# Shaping an antibody against UPF0342 protein TR13x_01550

A methionine on one of the target's helices lies where loops from both antibody chains converge. The target is the UPF0342 protein TR13x_01550 from Bacillota, and the binder is an antibody Fv.

Target sequence: MNVYDAAHNLARAIKNSDEYKEYLRKQEKVFANEKTREMVIDFRKKTMEVQMEQMTGKEVSQEKLEQLKKIEEIIMSNPVIREFFMAEMRFGQMMSDIYKILGESINIDLGIEDNIR

Starting design: VH: QVQLVQSGAEVKKPGASVKVSCKASGYFFTSWFIHWVRQAPGQGLEWIGYIMLKGGRTYYNQKFKNRVTMTRDTSTSTAYMELSRLRSEDTAVYYCARPQQLGGFIGLWFEIWGQGTTLTVSS VL: DIQMTQSPSSLSASVGDRVTITCKASQSISGLPTSVLNWYQQKPGKAPKLLIYAASLLQSGVPSRFSGSGSGTDFTLTISPVQAEDFATYYCQQSDYQTSTFGAGTKLELK

A model of the two together, with the target as the first chain:
């Protein structure tokens, strides 16, 4: 089996996985409702902002963290949204595992890990 | 394989300083955070703080903020933790740990741990 | 700082038993993605090993006999059935964007 045939087989396996199917199904439920879609998008923007502040060395205020925690409590009380985030994390774990398998098997050390300075 | 490899055991006297290294190895695109956790003999896990490899920003547990300094060398993918004014209570195994990365998202759980560095502080 | 109270501090079990370990937080843990509760296993002389993340999600390679549940301030790790290799110390951990706090640990001893 050549490299590209194996890559296509992997892609097919991912698309047929329970993790991917659940992720798509839960995403569809969230995005079919304008209110839940807007809530998820707004929450992601806010969490991304906090994470970017941390990553750029900016101290995140305690007030902003408390506000974000309160917003998250409201969002996570919605079972449609909660189930979507849980499915997303499970799919993300599977993808992370696949990348680790590839990295371990190939043993490539190009110094790329330092390019995020 | 992504690994965190730490420097060897240290024996120090009270009042001295120690600098522990944690080298990340293996192929990966991002390595944003290195956390440090210690464990005194017979005791639980105690979080010390983290360093962000991009920019070098640190965040320390208040208990250690006046005695700990975390740095990194991006050219060698190595994080360092220095603890000063050592006391016998600082005798512990010191671990570095990396949170899981899921695309652009950084998880709040420690997926990969170094093997630990034993520090003994005795006169 | 959120304080994590683990109970019991130790327990004995036989192979085949169902055990539960609890972790109580001094403040509510809101859940994904900004504040999470995790579980680790540690054997003597070894680094901790992640078992459960985000209260109930099983880490890859961890046997399904481990499960996590709970929300708010009360969280539970369940091992059913206990196996001989599960003899270890278990820690809960709360993490957010700023800090991380571990419980004091629960030592599971083979009866």
């Amino acid at each position: 089996m050549n490299v590209y045939d194996a890559a296509h087989n992997l892609a097919r396996a991912i698309k047929n996985s329970d993790e991917y199917k659940e992720y798509l199904r839960k995403q569809e439920k969230v995005f079919a409702n304008e209110k839940t879609r807007e809530m998820v998008i707004d929450f992601r923007k806010k969490t991304m902002e906090v994470q970017m502040e941390q990553m750029t060395g900016k101290e995140v205020s305690q007030e902003k963290l408390e506000q974000l925690k309160k917003i998250e409590e409201i969002i996570m009380s919605n079972p449609v949204i909660r189930e979507f985030f849980m499915a997303e994390m499970r799919f993300g774990q599977m993808m992370s595992d696949i990348y680790k398998i590839l990295g371990e098997s190939i043993n490539i050390d190009l110094g790329i890990e330092d390019n995020i300075r | 394989q992504v690994q965190l490899v730490q420097s060897g055991a240290e024996v120090k006297k009270p009042g001295a300083s120690v600098k522990v290294s944690c080298k990340a190895s293996g192929y990966f695109f991002t390595s944003w955070f290195i956390h440090w956790v210690r464990q005194a003999p017979g005791q639980g896990l105690e979080w010390i703080g983290y360093i962000m490899l991009k920019g070098g920003r640190t965040y320390y547990n208040q208990k250690f903020k006046n005695r700990v300094t975390m740095t990194r060398d991006t050219s060698t993918s190595t994080a360092y933790m220095e603890l000063s004014r050592l006391r016998s209570e600082d005798t512990a195994v010191y671990y570095c740990a990396r949170p899981q990365q899921l695309g652009g998202f950084i998880g709040l759980w420690f997926e990969i741990w170094g093997q630990g560095t034993t520090l003994t502080v005795s006169s | 700082d959120i304080q994590m109270t683990q109970s019991p501090s130790s327990l004995s079990a036989s192979v085949g038993d169902r055990v539960t370990i609890t972790c109580k937080a001094s403040q509510s843990i809101s859940g994904l993605p900004t504040s999470v509760l995790n579980w680790y296993q540690q054997k003597p002389g070894k680094a901790p090993k992640l078992l459960i993340y985000a209260a109930s999600l099983l880490q890859s390679g961890v046997p399904s006999r481990f499960s996590g549940s709970g929300s708010g301030t009360d969280f539970t790790l369940t091992i059913s059935p206990v196996q001989a290799e599960d003899f270890a110390t278990y820690y809960c951990q709360q993490s957010d964007y700023q800090t991380s706090t571990f419980g004091a640990g629960t030592k599971l001893e083979l009866k």

Every structure and binding effect described here is computed, not measured. Residues are numbered sequentially along each chain shown, not by an antibody scheme. Each variant is made from and compared with the template, the best design so far.

## Light-chain Leu57→Thr

Q: What happens to binding if light-chain Leu57→Thr is introduced?

A: Predicted binding decreases sharply. In CDR-L2, leucine rests against target Met86, Met89 and Arg90. Threonine is shorter and more polar, so it probably covers this greasy patch poorly, though the variant cannot be placed reliably enough to tell. The template keeps leucine.

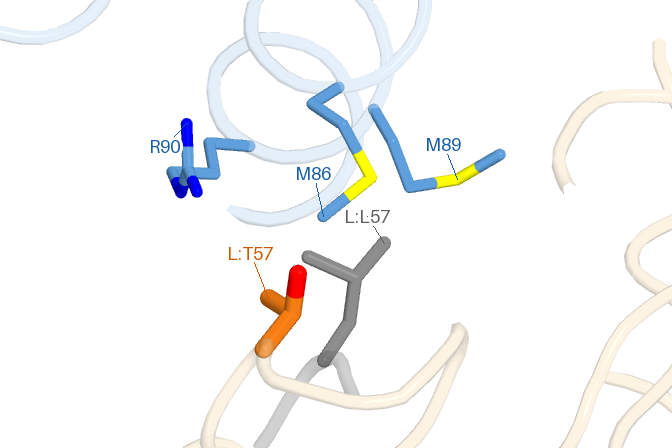
Light-chain Leu57→Thr, with the old side chain in gray, the new one in orange, and target Met86, Met89 and Arg90 in blue. Dashes in these pictures mark polar contacts in a single prediction; the text follows the consensus of the predictions, so the two can differ.

## Heavy-chain Trp32→Pro

Q: Would heavy-chain Trp32→Pro make this antibody worse or better at binding?

A: Better, by prediction. The CDR-H1 tryptophan touches target Met55 and Ile116, while proline keeps only Met55. Elsewhere, light-chain Ser30 meets target Glu73, and heavy-chain Tyr27 leaves target Ile108. These contacts do not readily explain the gain; perhaps proline's ring steadies the loop. This variant becomes the template.

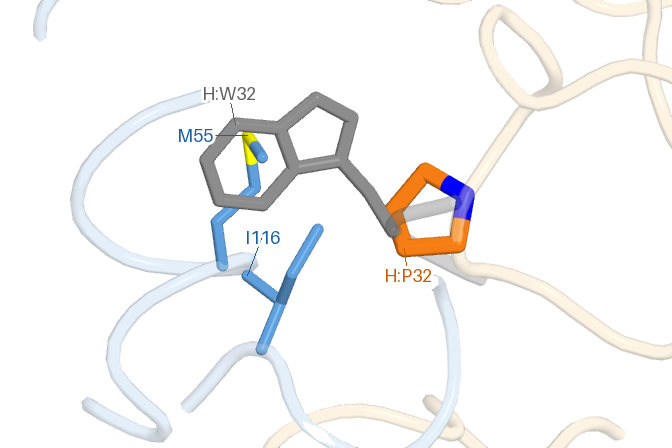
Heavy-chain Trp32→Pro with target Met55 and Ile116.

## Light-chain Ser28→Trp

Q: Would light-chain Ser28→Trp bind any differently from the template?

A: No, modelled binding is essentially the same. The CDR-L1 serine grazes target Glu73, and tryptophan lies against it more fully. An aromatic ring presumably gains little from a charged neighbour, and serine stays.

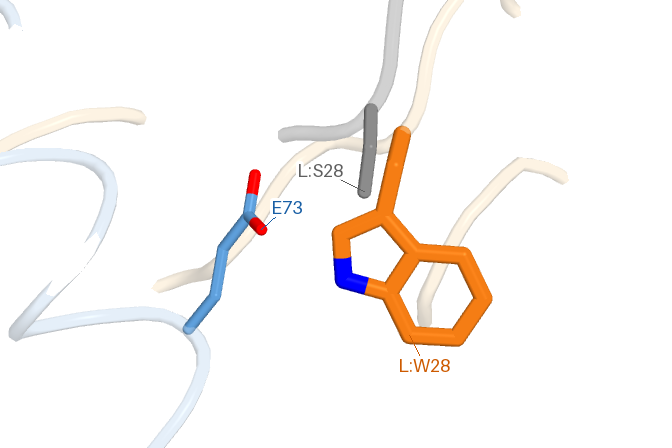
Light-chain Ser28→Trp with target Glu73.

## Heavy-chain Gly104→Glu

Q: Is heavy-chain Gly104→Glu likely to hurt the interaction?

A: No, the predicted interaction stays about the same. In CDR-H3, glycine brushes target Gln51, and glutamate only skims Met48 and Gln51, finding no charged partner. Heavy-chain Thr30 gains a hydrogen bond to target Glu113, and light-chain Leu32 reaches target Met76, without evident benefit. The mutation is set aside.

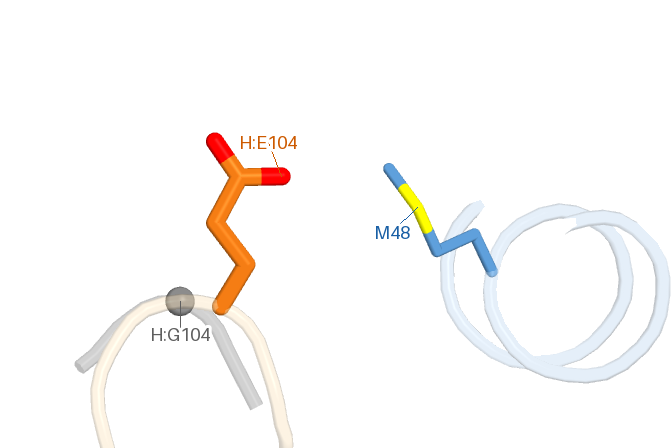
Heavy-chain Gly104→Glu with target Met48.

## Heavy-chain Met52→Ser

Q: What is the verdict on heavy-chain Met52→Ser?

A: Beneficial, as computed. The CDR-H2 methionine leans on target Gln54 and Met55. Serine still touches Met55 and also hydrogen-bonds to its backbone. Nearby, heavy-chain Phe33 settles against target Met55, heavy-chain Gly55 bonds to that residue backbone to backbone, and heavy-chain Tyr50 hydrogen-bonds to target Gln54.

The small polar side chain probably lets the loop sit closer, outweighing the lost contact between light-chain Ser30 and target Glu73. The mutation joins the template.

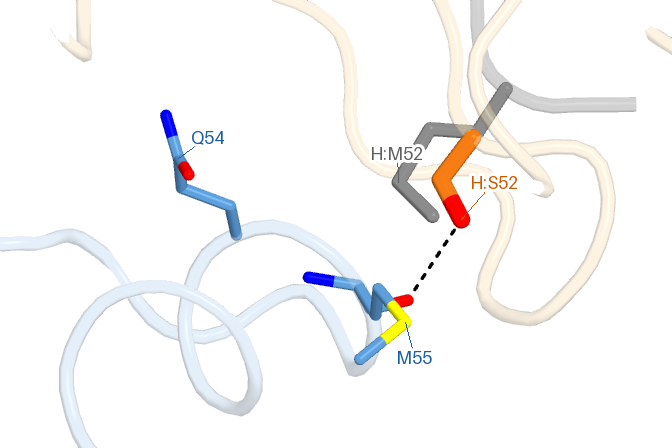
Heavy-chain Met52→Ser with target Gln54 and Met55.

## Light-chain Ser30→Arg

Q: What happens to binding with light-chain Ser30→Arg?

A: Binding is predicted to decrease. The CDR-L1 serine touches target Glu72 and hydrogen-bonds to it. Arginine remains against Glu72 but trades that bond for a salt bridge to target Glu73. Meanwhile, the hydrogen bond from light-chain Ser60 to target Gln93 gives way to simple contact. The new charge pair apparently fails to repay these losses, and the template keeps serine.

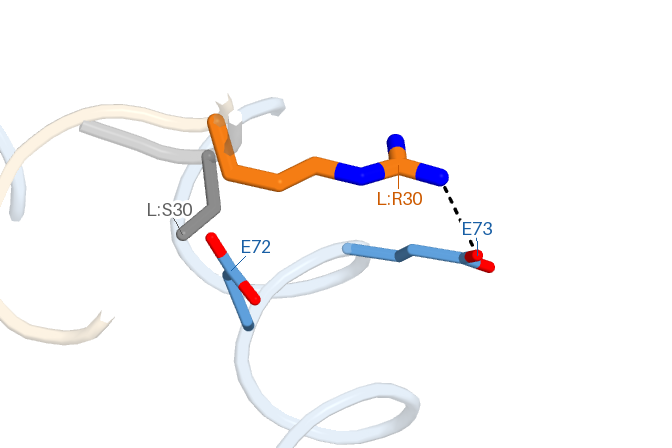
Light-chain Ser30→Arg with target Glu72 and Glu73.

## Light-chain Ser30→Thr

Q: Would light-chain Ser30→Thr make binding worse or better?

A: Neither, according to the prediction. Threonine preserves serine's contact and hydrogen bond with target Glu72, as expected of another small hydroxyl-bearing residue. It also touches target Glu73, which seems to add little. The template is unchanged.

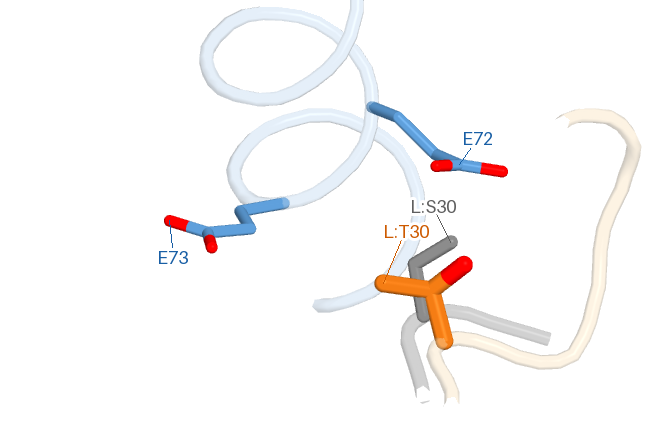
Light-chain Ser30→Thr with target Glu72 and Glu73.

## Heavy-chain Gly26→Asp

Q: Would heavy-chain Gly26→Asp leave the antibody binding any differently?

A: No, essentially no difference is expected. Neither residue holds a lasting contact with the target from this CDR-H1 position, so the added charge probably has little to act on. Heavy-chain Ile106 loses touch with target Met55 at no apparent cost. Glycine stays.

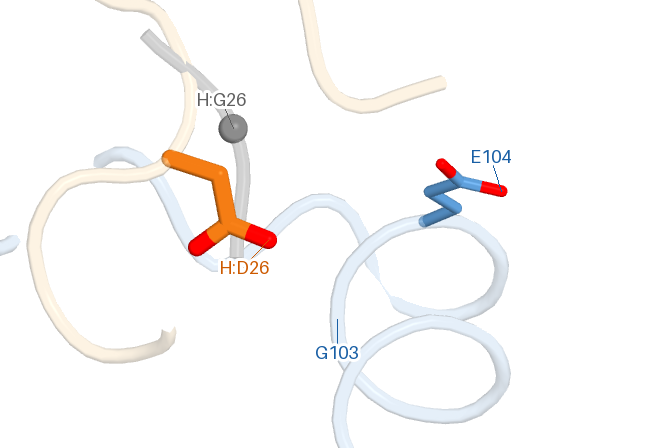
Heavy-chain Gly26→Asp with target Gly103 and Glu104.

## Light-chain Pro33→Leu

Q: Is light-chain Pro33→Leu likely to hurt the interaction?

A: No, it is predicted to help. The CDR-L1 proline contacts target Phe43. Leucine extends across target Phe43, Phe85 and Met89, and its backbone hydrogen-bonds to target Glu72. Unlike proline, it has an amide hydrogen to donate, so both fuller hydrophobic packing and the freed backbone may contribute.

Light-chain Leu32 and Asp96 gain contact with target Met76 and Lys69, respectively. Light-chain Ser30 gives up target Glu72, hydrogen bond included, for Glu73, and light-chain Tyr53 leaves target Gln93. This variant becomes the template.

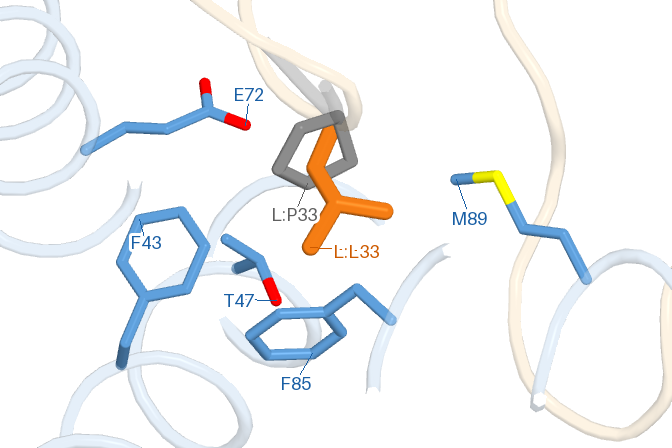
Light-chain Pro33→Leu with target Phe43, Thr47, Glu72, Phe85 and Met89.

## Heavy-chain Phe105→Arg

Q: What is the verdict on heavy-chain Phe105→Arg?

A: Neutral, as modelled. In the template, this CDR-H3 phenylalanine only brushes target Arg44, Gln51 and Met89. Arginine hydrogen-bonds to target Thr47 and forms a salt bridge with Glu88, but also approaches the positive Arg44. Light-chain Leu32 and Leu33 pick up target Met86 and Met76, respectively. Repulsion may cancel the gains, and phenylalanine stays.

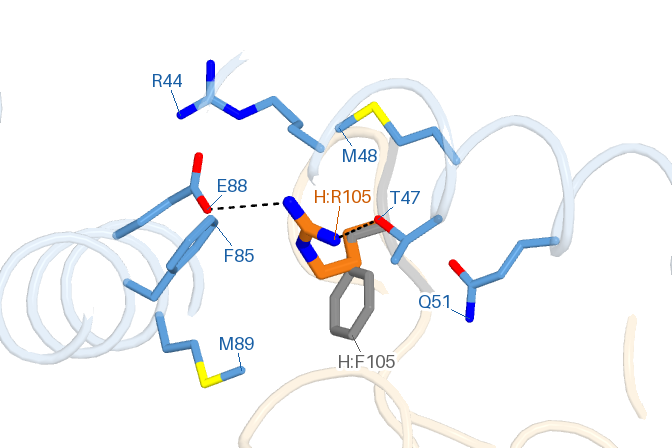
Heavy-chain Phe105→Arg with target residues including Arg44, Thr47, Gln51, Glu88 and Met89.

## Light-chain Gln98→Tyr

Q: What does introducing light-chain Gln98→Tyr do to binding?

A: Computed binding stays put. The CDR-L3 glutamine rests on target Leu65, and tyrosine reaches Gln54 as well. Heavy-chain Tyr50 settles against target Gln54, moving its hydrogen bond to that residue's backbone, and light-chain Leu32 meets target Met86. This looks like a reshuffling on already covered surface, and it is not adopted.

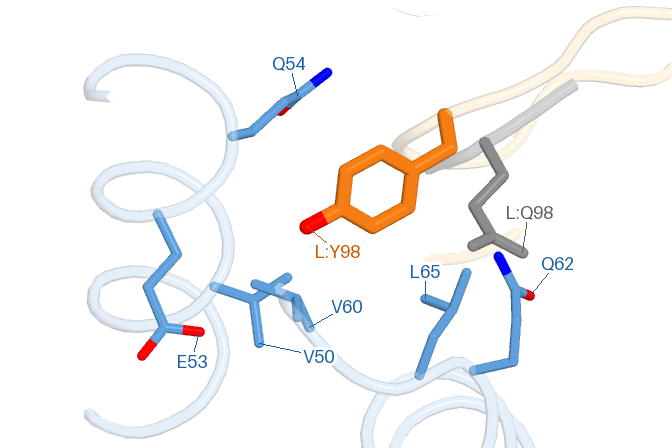
Light-chain Gln98→Tyr with target residues including Val50, Gln54 and Leu65.

## Heavy-chain Lys54→Glu

Q: Would heavy-chain Lys54→Glu make a worse binder or a better one?

A: Neither is predicted. The template's CDR-H2 lysine grazes target Met55 and Asn115, and glutamate grazes only Met55. Heavy-chain Phe28 also leaves target Ile108. Neither charge forms a salt bridge with the target, which may explain why reversal matters so little. Lysine stays.

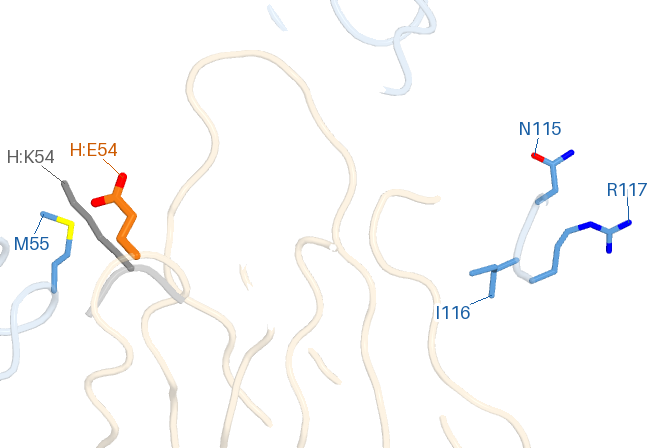
Heavy-chain Lys54→Glu with target Met55, Asn115, Ile116 and Arg117.

## Light-chain Ser30→Phe

Q: Would light-chain Ser30→Phe bind differently from the template?

A: No, predicted binding is much the same. Both residues touch target Glu73. Phenylalanine's backbone adds a hydrogen bond to target Arg82, while heavy-chain Gln100 loses its bond to target Gln93. In this template serine no longer bonds to target Glu72, so there may be less to lose than in the arginine variant. Serine remains.

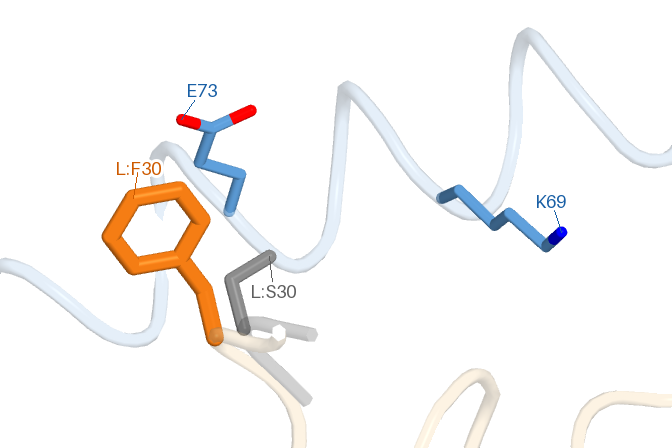
Light-chain Ser30→Phe with target Lys69 and Glu73.

## Light-chain Thr34→Leu

Q: Is light-chain Thr34→Leu likely to harm the interaction?

A: No, the interaction is expected to hold steady. The CDR-L1 threonine touches target Phe43, Leu68 and Glu72, hydrogen-bonding to Glu72 through both backbone and side chain. Leucine sacrifices the side-chain bond but additionally reaches target Thr47 and Lys69. Target Gln93 gains contact with light-chain Tyr53 and a bond to the light-chain Leu58 backbone, while losing its bond to heavy-chain Gln100. The exchanges seem to balance, and threonine stays.

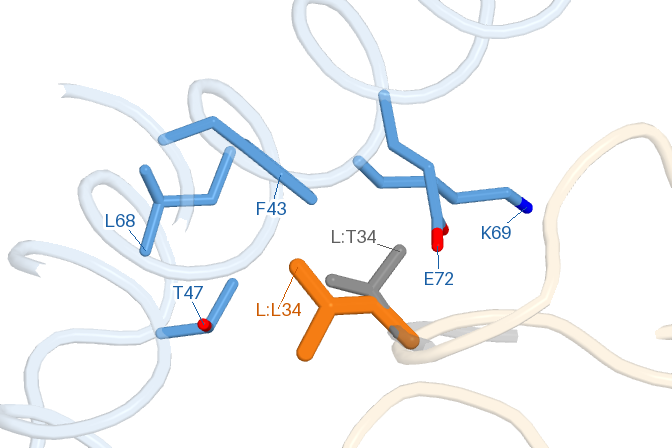
Light-chain Thr34→Leu with target Phe43, Thr47, Leu68, Lys69 and Glu72.

## The resulting design

The best design carries heavy-chain Trp32→Pro/Met52→Ser and light-chain Pro33→Leu. It is predicted to bind far better than the start, with a confidently modelled interface.

Final sequence: VH: QVQLVQSGAEVKKPGASVKVSCKASGYFFTSPFIHWVRQAPGQGLEWIGYISLKGGRTYYNQKFKNRVTMTRDTSTSTAYMELSRLRSEDTAVYYCARPQQLGGFIGLWFEIWGQGTTLTVSS VL: DIQMTQSPSSLSASVGDRVTITCKASQSISGLLTSVLNWYQQKPGKAPKLLIYAASLLQSGVPSRFSGSGSGTDFTLTISPVQAEDFATYYCQQSDYQTSTFGAGTKLELK

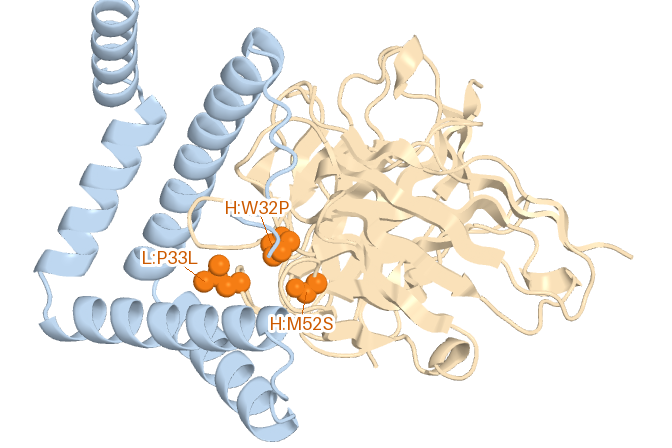
The whole final complex, with the target in pale blue, the binder in pale orange and side chains that differ from the start as orange spheres.

## What this target wants

The predictions favor hydrophobic cover over target Phe43, Phe85, Met86 and Met89, supplied by leucines at light-chain 32, 33 and 57. Around target Gln54 and Met55, they favor compact residues: proline at heavy-chain 32 and a hydrogen-bonding serine at heavy-chain 52.

Polar contacts complete the modelled interface. The CDR-L1 backbone bonds to target Glu72, while heavy-chain Glu111 and light-chain Asp96 pair with target Lys100 and Lys69, respectively, although no variant tests those salt bridges directly.

The predictions argue against threonine at light-chain 57 above all, and against arginine at light-chain 30 despite its acidic neighbours. Extra bulk or altered charge at lightly engaged positions brings little predicted benefit, even when it adds contacts.